# Shaping a minibinder against CutA

Let's begin with a leucine. It sits at the end of a helix in the bacterial divalent-cation tolerance protein CutA, our target, where it offers both a greasy side chain and a backbone open to hydrogen bonding.

Here is the target: MNPPAPSQVLIALSTAPDEAAATAIARAMVEARVAACVNIVPQLRSIYRWRGRVEEAGEWLLLIKTAADRRTDLQRVLDELHPYEVPELVFIDVVDGLPAYLRWVLDETREGTPGTAA

And our starting minibinder, 81 residues long: GEEEERILREAREEAKREAKKAKDLVEAYRASVRIYKRAMRELGLEIGPFLLNPLMRAIMRTAYEVAEEALEEKRREEEEQ

Predicted starting complex, target first:
């Protein structure tokens, strides 16, 4: 089997207002196979401008490992489950990585399990 | 007051019913979150881009919990039948 191209894997970044939302969203993404793994990083300090004012909030970072062909479904899951009206979601290209890890990310983001019932 | 309590009670009942129809966790969450977001709007709570006040955070925590509990109950009932 050929090693996967790194460009087939993406890192997605999102944030959540608290642990409950971060956990629910992360679980949903893995269960739906739109992410292979979601790291939840607590105690994020977000400083941003909103409606002319600089504001600060505590948040949880979602660091999401996914396949490029899952972007649309991942965005849908996030939009439908996220407590914010306009949640953060950006995608970052992966330029390289361990081939076995990249393969695992791709394999875990298929709607069906390879070699068995889909 | 009484109106707010009725809105949340009805949302819980509806969310539980709809989440039990779900095939998986994602569908259960989707149903419950939709219902509870509607309930927050009926309560006059603003669903903003970044900030939830403590009441809104508690409501969203409940939405996730109701979905999980409903799906677990459905699966348990199916195993007993």
């Amino acid at each position: 089997m050929n090693p996967p191209a790194p460009s087939q894997v993406l890192i997605a970044l999102s944030t959540a207002p608290d642990e409950a939302a971060a956990t629910a969203i992360a679980r949903a993404m893995v269960e739906a196979r739109v992410a292979a793994c979601v790291n939840i990083v607590p105690q994020l300090r977000s400083i941003y401008r909103w409606r002319g004012r600089v504001e600060e909030a505590g948040e949880w970072l979602l660091l999401i490992k996914t396949a490029a062909d899952r972007r649309t479904d991942l965005q849908r899951v996030l939009d439908e489950l996220h407590p914010y009206e306009v949640p953060e979601l950006v995608f970052i290209d992966v330029v390289d990585g361990l081939p076995a890890y990249l393969r695992w990310v791709l394999d875990e983001t298929r709607e069906g399990t390879p070699g068995t019932a889909a | 007051g009484e109106e707010e309590e009725r809105i949340l009670r009805e949302a819980r009942e509806e969310a539980k019913r709809e989440a039990k129809k779900a095939k998986d966790l994602v569908e259960a969450y989707r149903a419950s979150v939709r219902i509870y977001k509607r309930a927050m709007r009926e309560l006059g709570l603003e669903i903003g881009p970044f900030l939830l006040n403590p009441l809104m955070r508690a409501i969203m925590r409940t939405a996730y919990e109701v979905a999980e509990e409903a799906l677990e109950e459905k699966r348990r009932e199916e195993e007993e039948q």

That leucine is target L81. The binder's second and third helices meet over it, while their connecting loop reaches toward target Y48, W50 and Y84. Every structure and outcome here comes from computational prediction, with nothing measured.

## Step 1: L52N

Binder L52, in the loop, rests against target P83. The L52N variant's predicted affinity decreases, so the starting design remains our incumbent, the best so far. The variant has no reliable placement, which leaves the cause open.

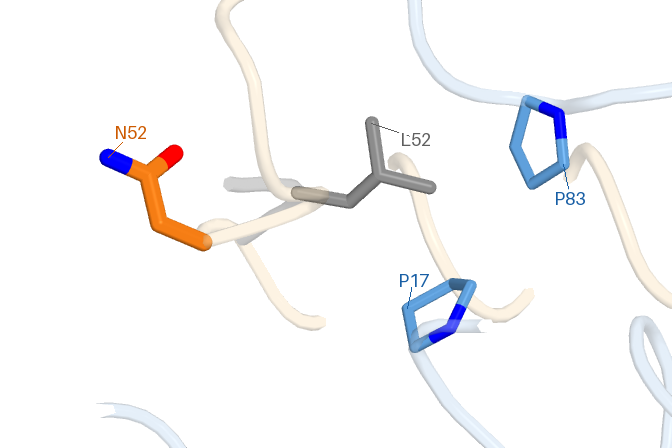
L52N overlaid on the earlier pose, with the old side chain gray, the new one orange, and target P17 and P83 blue. Each close-up shows one of several predicted models, with close polar atoms joined by dashes; some don't hold up in repeat predictions, and the text doesn't count them.

## Step 2: F50K

Nearby, binder F50 lies against target Y48 and W50, and its backbone hydrogen-bonds to Y84. Following F50K, the binder is predicted to bind more tightly, and we keep the mutation. The lysine touches target Y48 and Y84, hydrogen-bonds to T15 and forms a salt bridge with E59. Its hydrocarbon stem probably suits the aromatic rings while its charged tip reaches the acid.

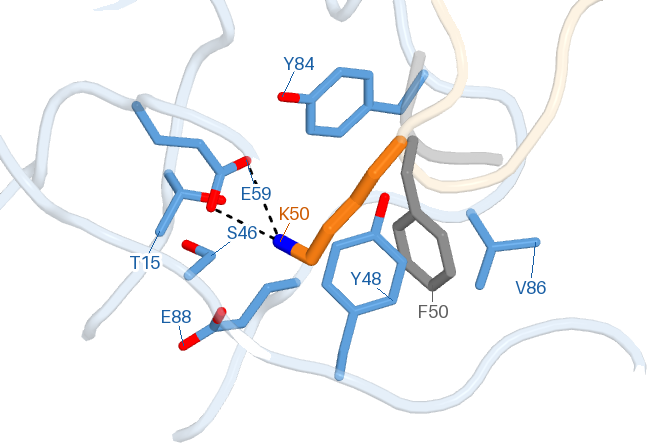
F50K among target T15, Y48, E59 and Y84.

## Step 3: P49D/K50H/Y64S

Binder P49 touches target W50, and K50 pairs with target E59. On the third helix, Y64 covers target A20, A21 and A24 and hydrogen-bonds to L81's backbone. With P49D/K50H/Y64S, the modelled hold loosens greatly. No dependable pose emerges, and we cannot divide the blame.

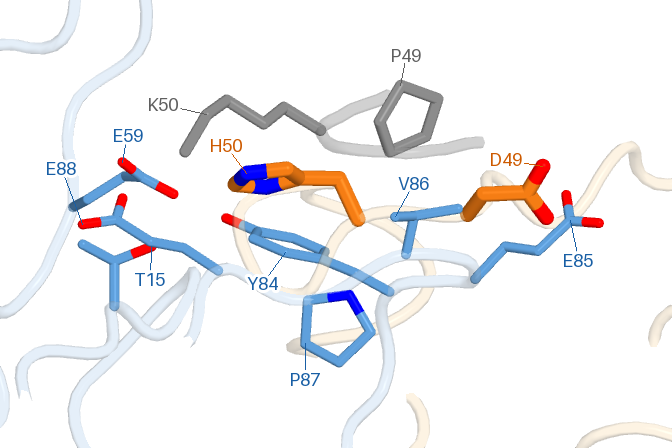
K50H and P49D overlaid on the earlier pose, near target T15, E59, Y84 and E85.

## Step 4: E46R

In the binder's loop, E46 forms a salt bridge with target R51. E46R is expected to lower affinity sharply, so the incumbent stays. Positive now faces positive, and helix contacts with target A20, A28 and A32 disappear. Repulsion may contribute, at least in this sequence context.

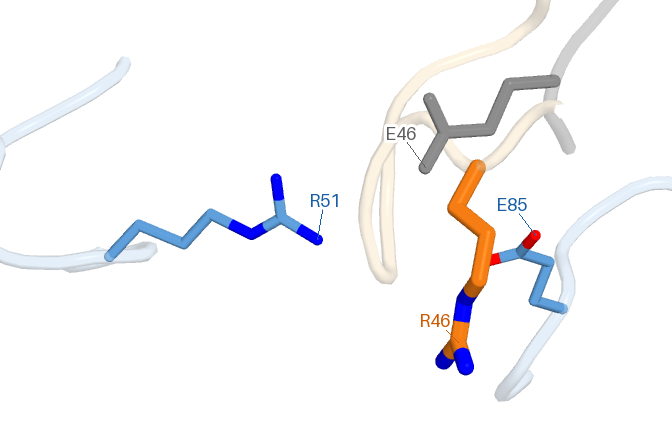
E46R beside target R51 and E85.

## Step 5: L52K/E68D

Binder L52 now touches target P17, P83 and Y84, while third-helix E68 pairs with target R27. The L52K/E68D variant's predicted affinity increases, making it the incumbent. D68 preserves the salt bridge, and K52 shifts to target E55. A lysine plausibly suits that acidic strand, but neither mutation is tested alone.

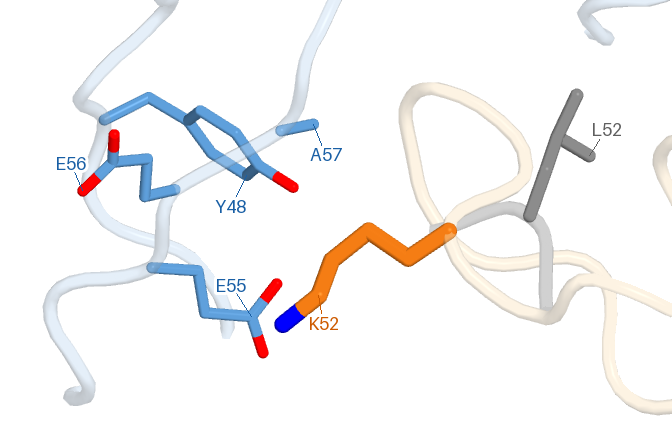
L52K, with the old binder overlaid on the new pose, near target Y48, E55, E56 and A57.

## Step 6: R34K/E46R/A67G

Binder R34 and A67, on the second and third helices, make no lasting target contact; E46 still pairs with target R51. Following R34K/E46R/A67G, the binder is predicted to bind more tightly, and all three carry forward.

K34 and G67 stay off the interface, and R46 again faces a like charge. Elsewhere, binder V26 gains target V77, K52 bonds to target E56's backbone, and R61 meets target D18. Perhaps the binder settles differently; the contacts don't explain why R46 is now tolerated.

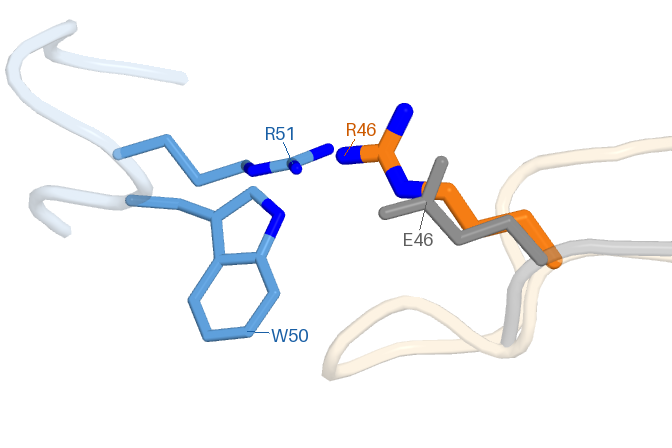
E46R beside target W50 and R51.

## Step 7: V26A/R30N/I47V

On the binder's second helix, V26 touches target A28 and V77, and R30 pairs with target E80. Loop residue I47 leans on target E85. With V26A/R30N/I47V, the computed hold loosens greatly. A26 only grazes the target, N30 trades the salt bridge for a hydrogen bond, and V47 loses steady contact. Together, the shorter side chains probably leave the interface underfilled.

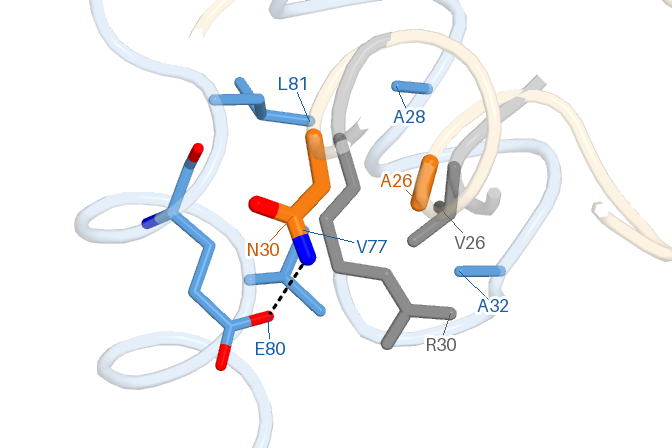
V26A and R30N facing target A28, A32, V77, E80 and L81.

## Step 8: K50H/R61W

Binder K50 pairs with target E59, and third-helix R61 pairs with target D18 while touching A20. K50H/R61W is expected to lower affinity steeply. The variant cannot be placed with confidence; replacing flexible, positive side chains with largely neutral rings may forfeit both salt bridges.

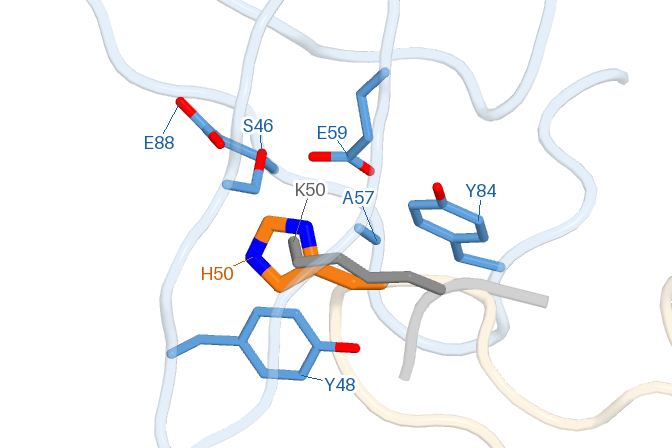
K50H among target S46, Y48, E59 and Y84.

## Step 9: L25G/R30D

Binder L25, on the second helix, lies across target R27, A28 and E31, while R30 pairs with target E80. The L25G/R30D variant's predicted affinity falls sharply. Glycine merely brushes target E31, and D30 puts an acid beside E80. Lost packing and repulsion could both matter.

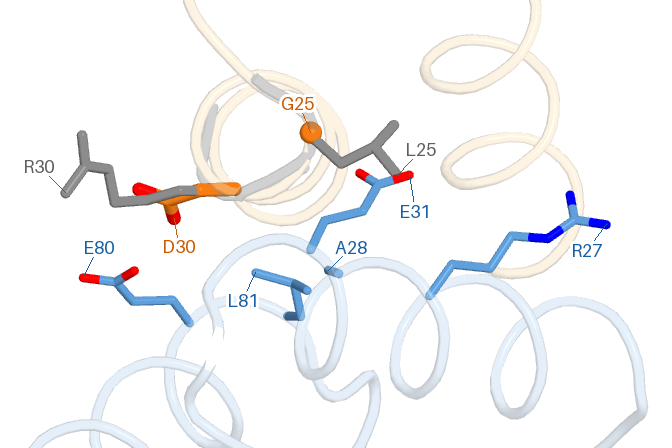
L25G and R30D opposite target R27, A28, E31 and E80.

## Step 10: R46D/K50P

Back in the binder's loop, R46 sits near target R51, and K50 reaches target E59. Following R46D/K50P, the binder is predicted to bind far less tightly. D46 restores a salt bridge to target R51, but P50 loses E59, and binder R57 loses its bonds to the target backbone. The restored pair apparently cannot compensate.

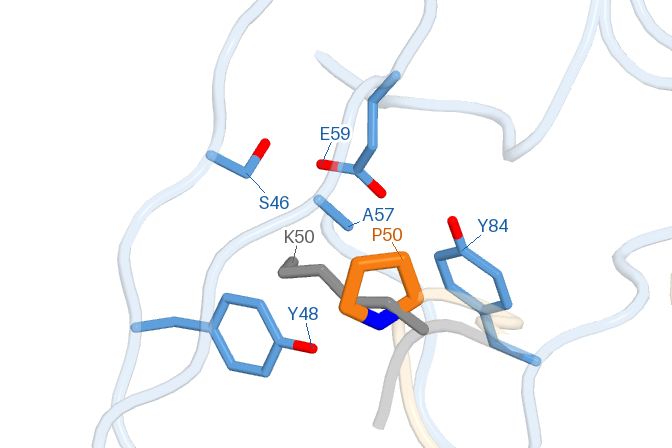
K50P among target Y48, A57, E59 and Y84.

## Step 11: Y29Q/R30Q

Binder Y29, on the second helix, nestles against target A24, A28 and L81, next to R30's salt bridge with target E80. With Y29Q/R30Q, the modelled hold loosens drastically. We have no trustworthy pose, though glutamine may cover that nonpolar patch poorly.

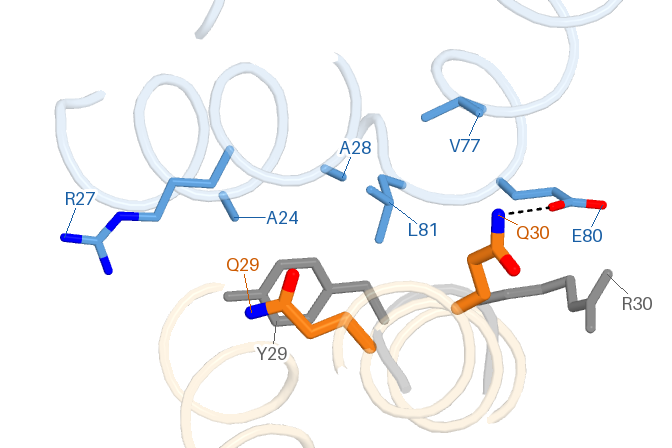
Y29Q and R30Q near target A24, A28, E80 and L81.

## Step 12: V33Y

One turn along, binder V33 touches our opening leucine, target L81. V33Y is expected to lower affinity greatly. No convincing arrangement appears, and a reasonable guess is that tyrosine is too bulky for the space.

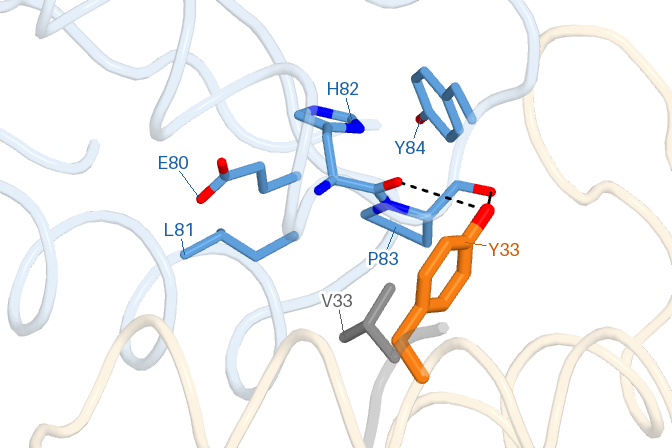
V33Y beside target E80, L81, H82 and P83.

## Step 13: Y29W/R46D/L51S

Binder Y29 covers target A24, A28 and L81; in the loop, R46 faces target R51, and L51 rests on target P83 and Y84. The Y29W/R46D/L51S variant's predicted affinity drops steeply. W29 shifts toward target A20 and A21, D46 pairs with target R51, and S51 hardly reaches target Y84. Binder L25 and V26 also lose contacts, so lost packing may outweigh the gains.

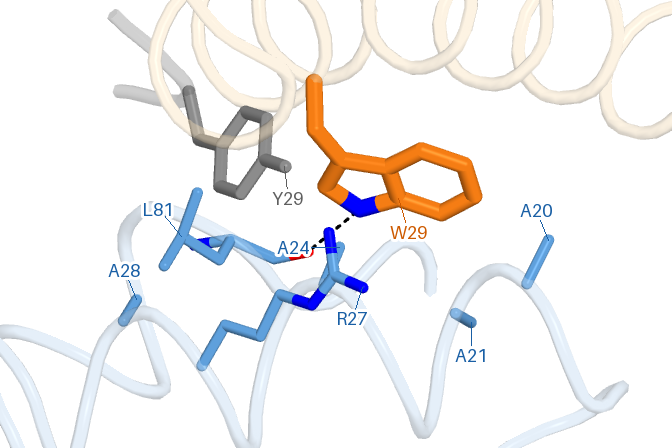
Y29W against target A20, A21, A24, A28 and L81.

## Step 14: L25Y/R30K/K50N

Binder L25 spans target R27, A28 and E31, while R30 and K50 pair with target E80 and E59. Following L25Y/R30K/K50N, predicted binding is much weaker. K30 keeps its salt bridge, but Y25 leaves target A28, and N50 no longer reaches target E59. That last loss is a plausible culprit, though not isolated here.

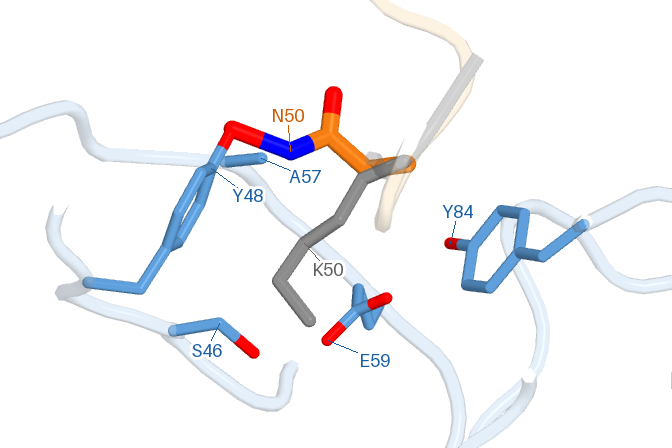
K50N among target Y48, E59 and Y84.

## Step 15: K50P

Now take binder K50 alone, lying among target S46, Y48, A57 and Y84 and paired with E59. With K50P, the computed hold loosens greatly. Proline still touches target Y48, A57 and E59, but makes no salt bridge. The missing charge probably matters, and proline may also distort the loop.

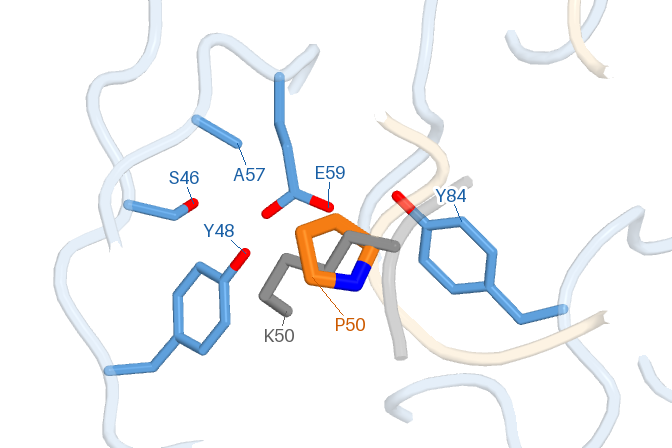
K50P with target S46, Y48, A57, E59 and Y84.

## Step 16: V26T/R30K/L51P

Binder V26 meets target A28 and V77, R30 pairs with target E80, and L51 covers target P83 and Y84. V26T/R30K/L51P is expected to lower affinity sharply. T26 adds a hydrogen bond to target A28's backbone, and K30 retains the salt bridge. But P51 and binder K37 both lose target P83, suggesting a poorer fit around that loop.

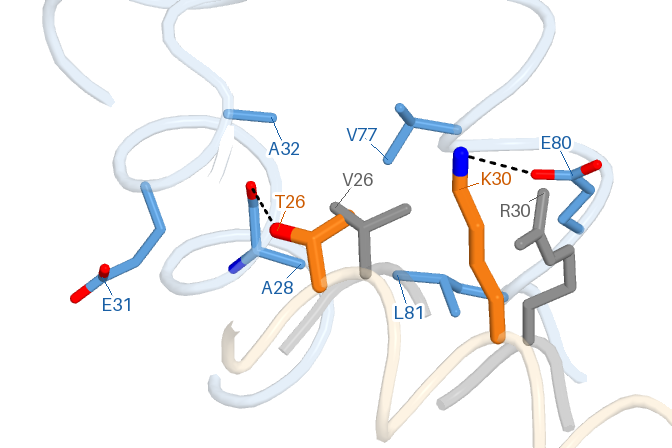
V26T and R30K facing target A28, A32, V77 and E80.

## Step 17: R30M/I47N

Binder R30 pairs with target E80 but also lies near positive R76; binder I47 touches target E85. The R30M/I47N variant's predicted affinity is roughly maintained, and the incumbent stays. M30 lies against target V77, E80 and L81, while N47 only skims the target's loop. Nonpolar packing may stand in for the salt bridge.

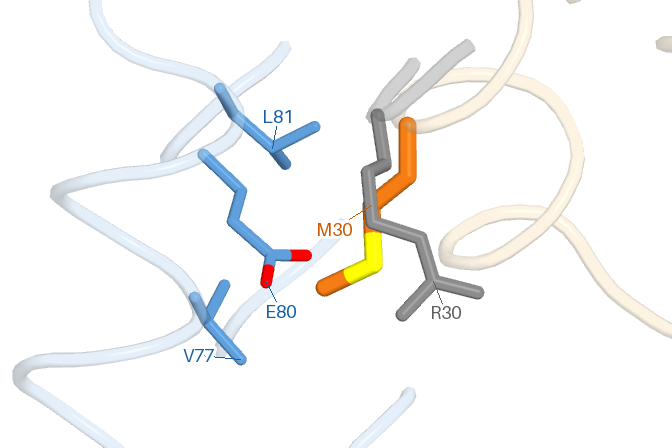
R30M against target V77, E80 and L81.

## The design we end with

The best design comes from step 6. It carries R34K/E46R/F50K/L52K/A67G/E68D and is predicted to bind far better than the start.

Its sequence is: GEEEERILREAREEAKREAKKAKDLVEAYRASVKIYKRAMRELGLRIGPKLKNPLMRAIMRTAYEVGDEALEEKRREEEEQ

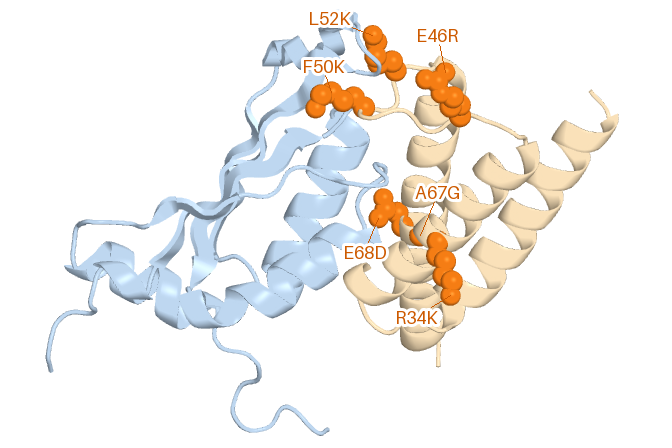
The final complex, with the target pale blue, the binder pale orange, and side chains changed from the start as orange spheres.

## What CutA wants from a binder

The predictions most clearly favor lysine at binder position 50, running past target Y48 and Y84 to E59. Phenylalanine and proline each do worse, as do combinations containing histidine or asparagine there. The favored design also sets binder R41, K52 and R61 against target E85, E55 and D18, though their separate contributions are untested.

Across the target's helices, the predictions favor snug, largely nonpolar packing from binder L25, V26, Y29, V33 and Y64, with L51 covering target P83 and Y84. Binder position 30 appears to accept arginine or methionine, and the preferred charge at 46 depends on context.

They argue against a bulky ring at binder position 33, asparagine at 52 and proline at 50. Less directly, they discourage placing an acid beside target E80 or trimming several packing side chains at once.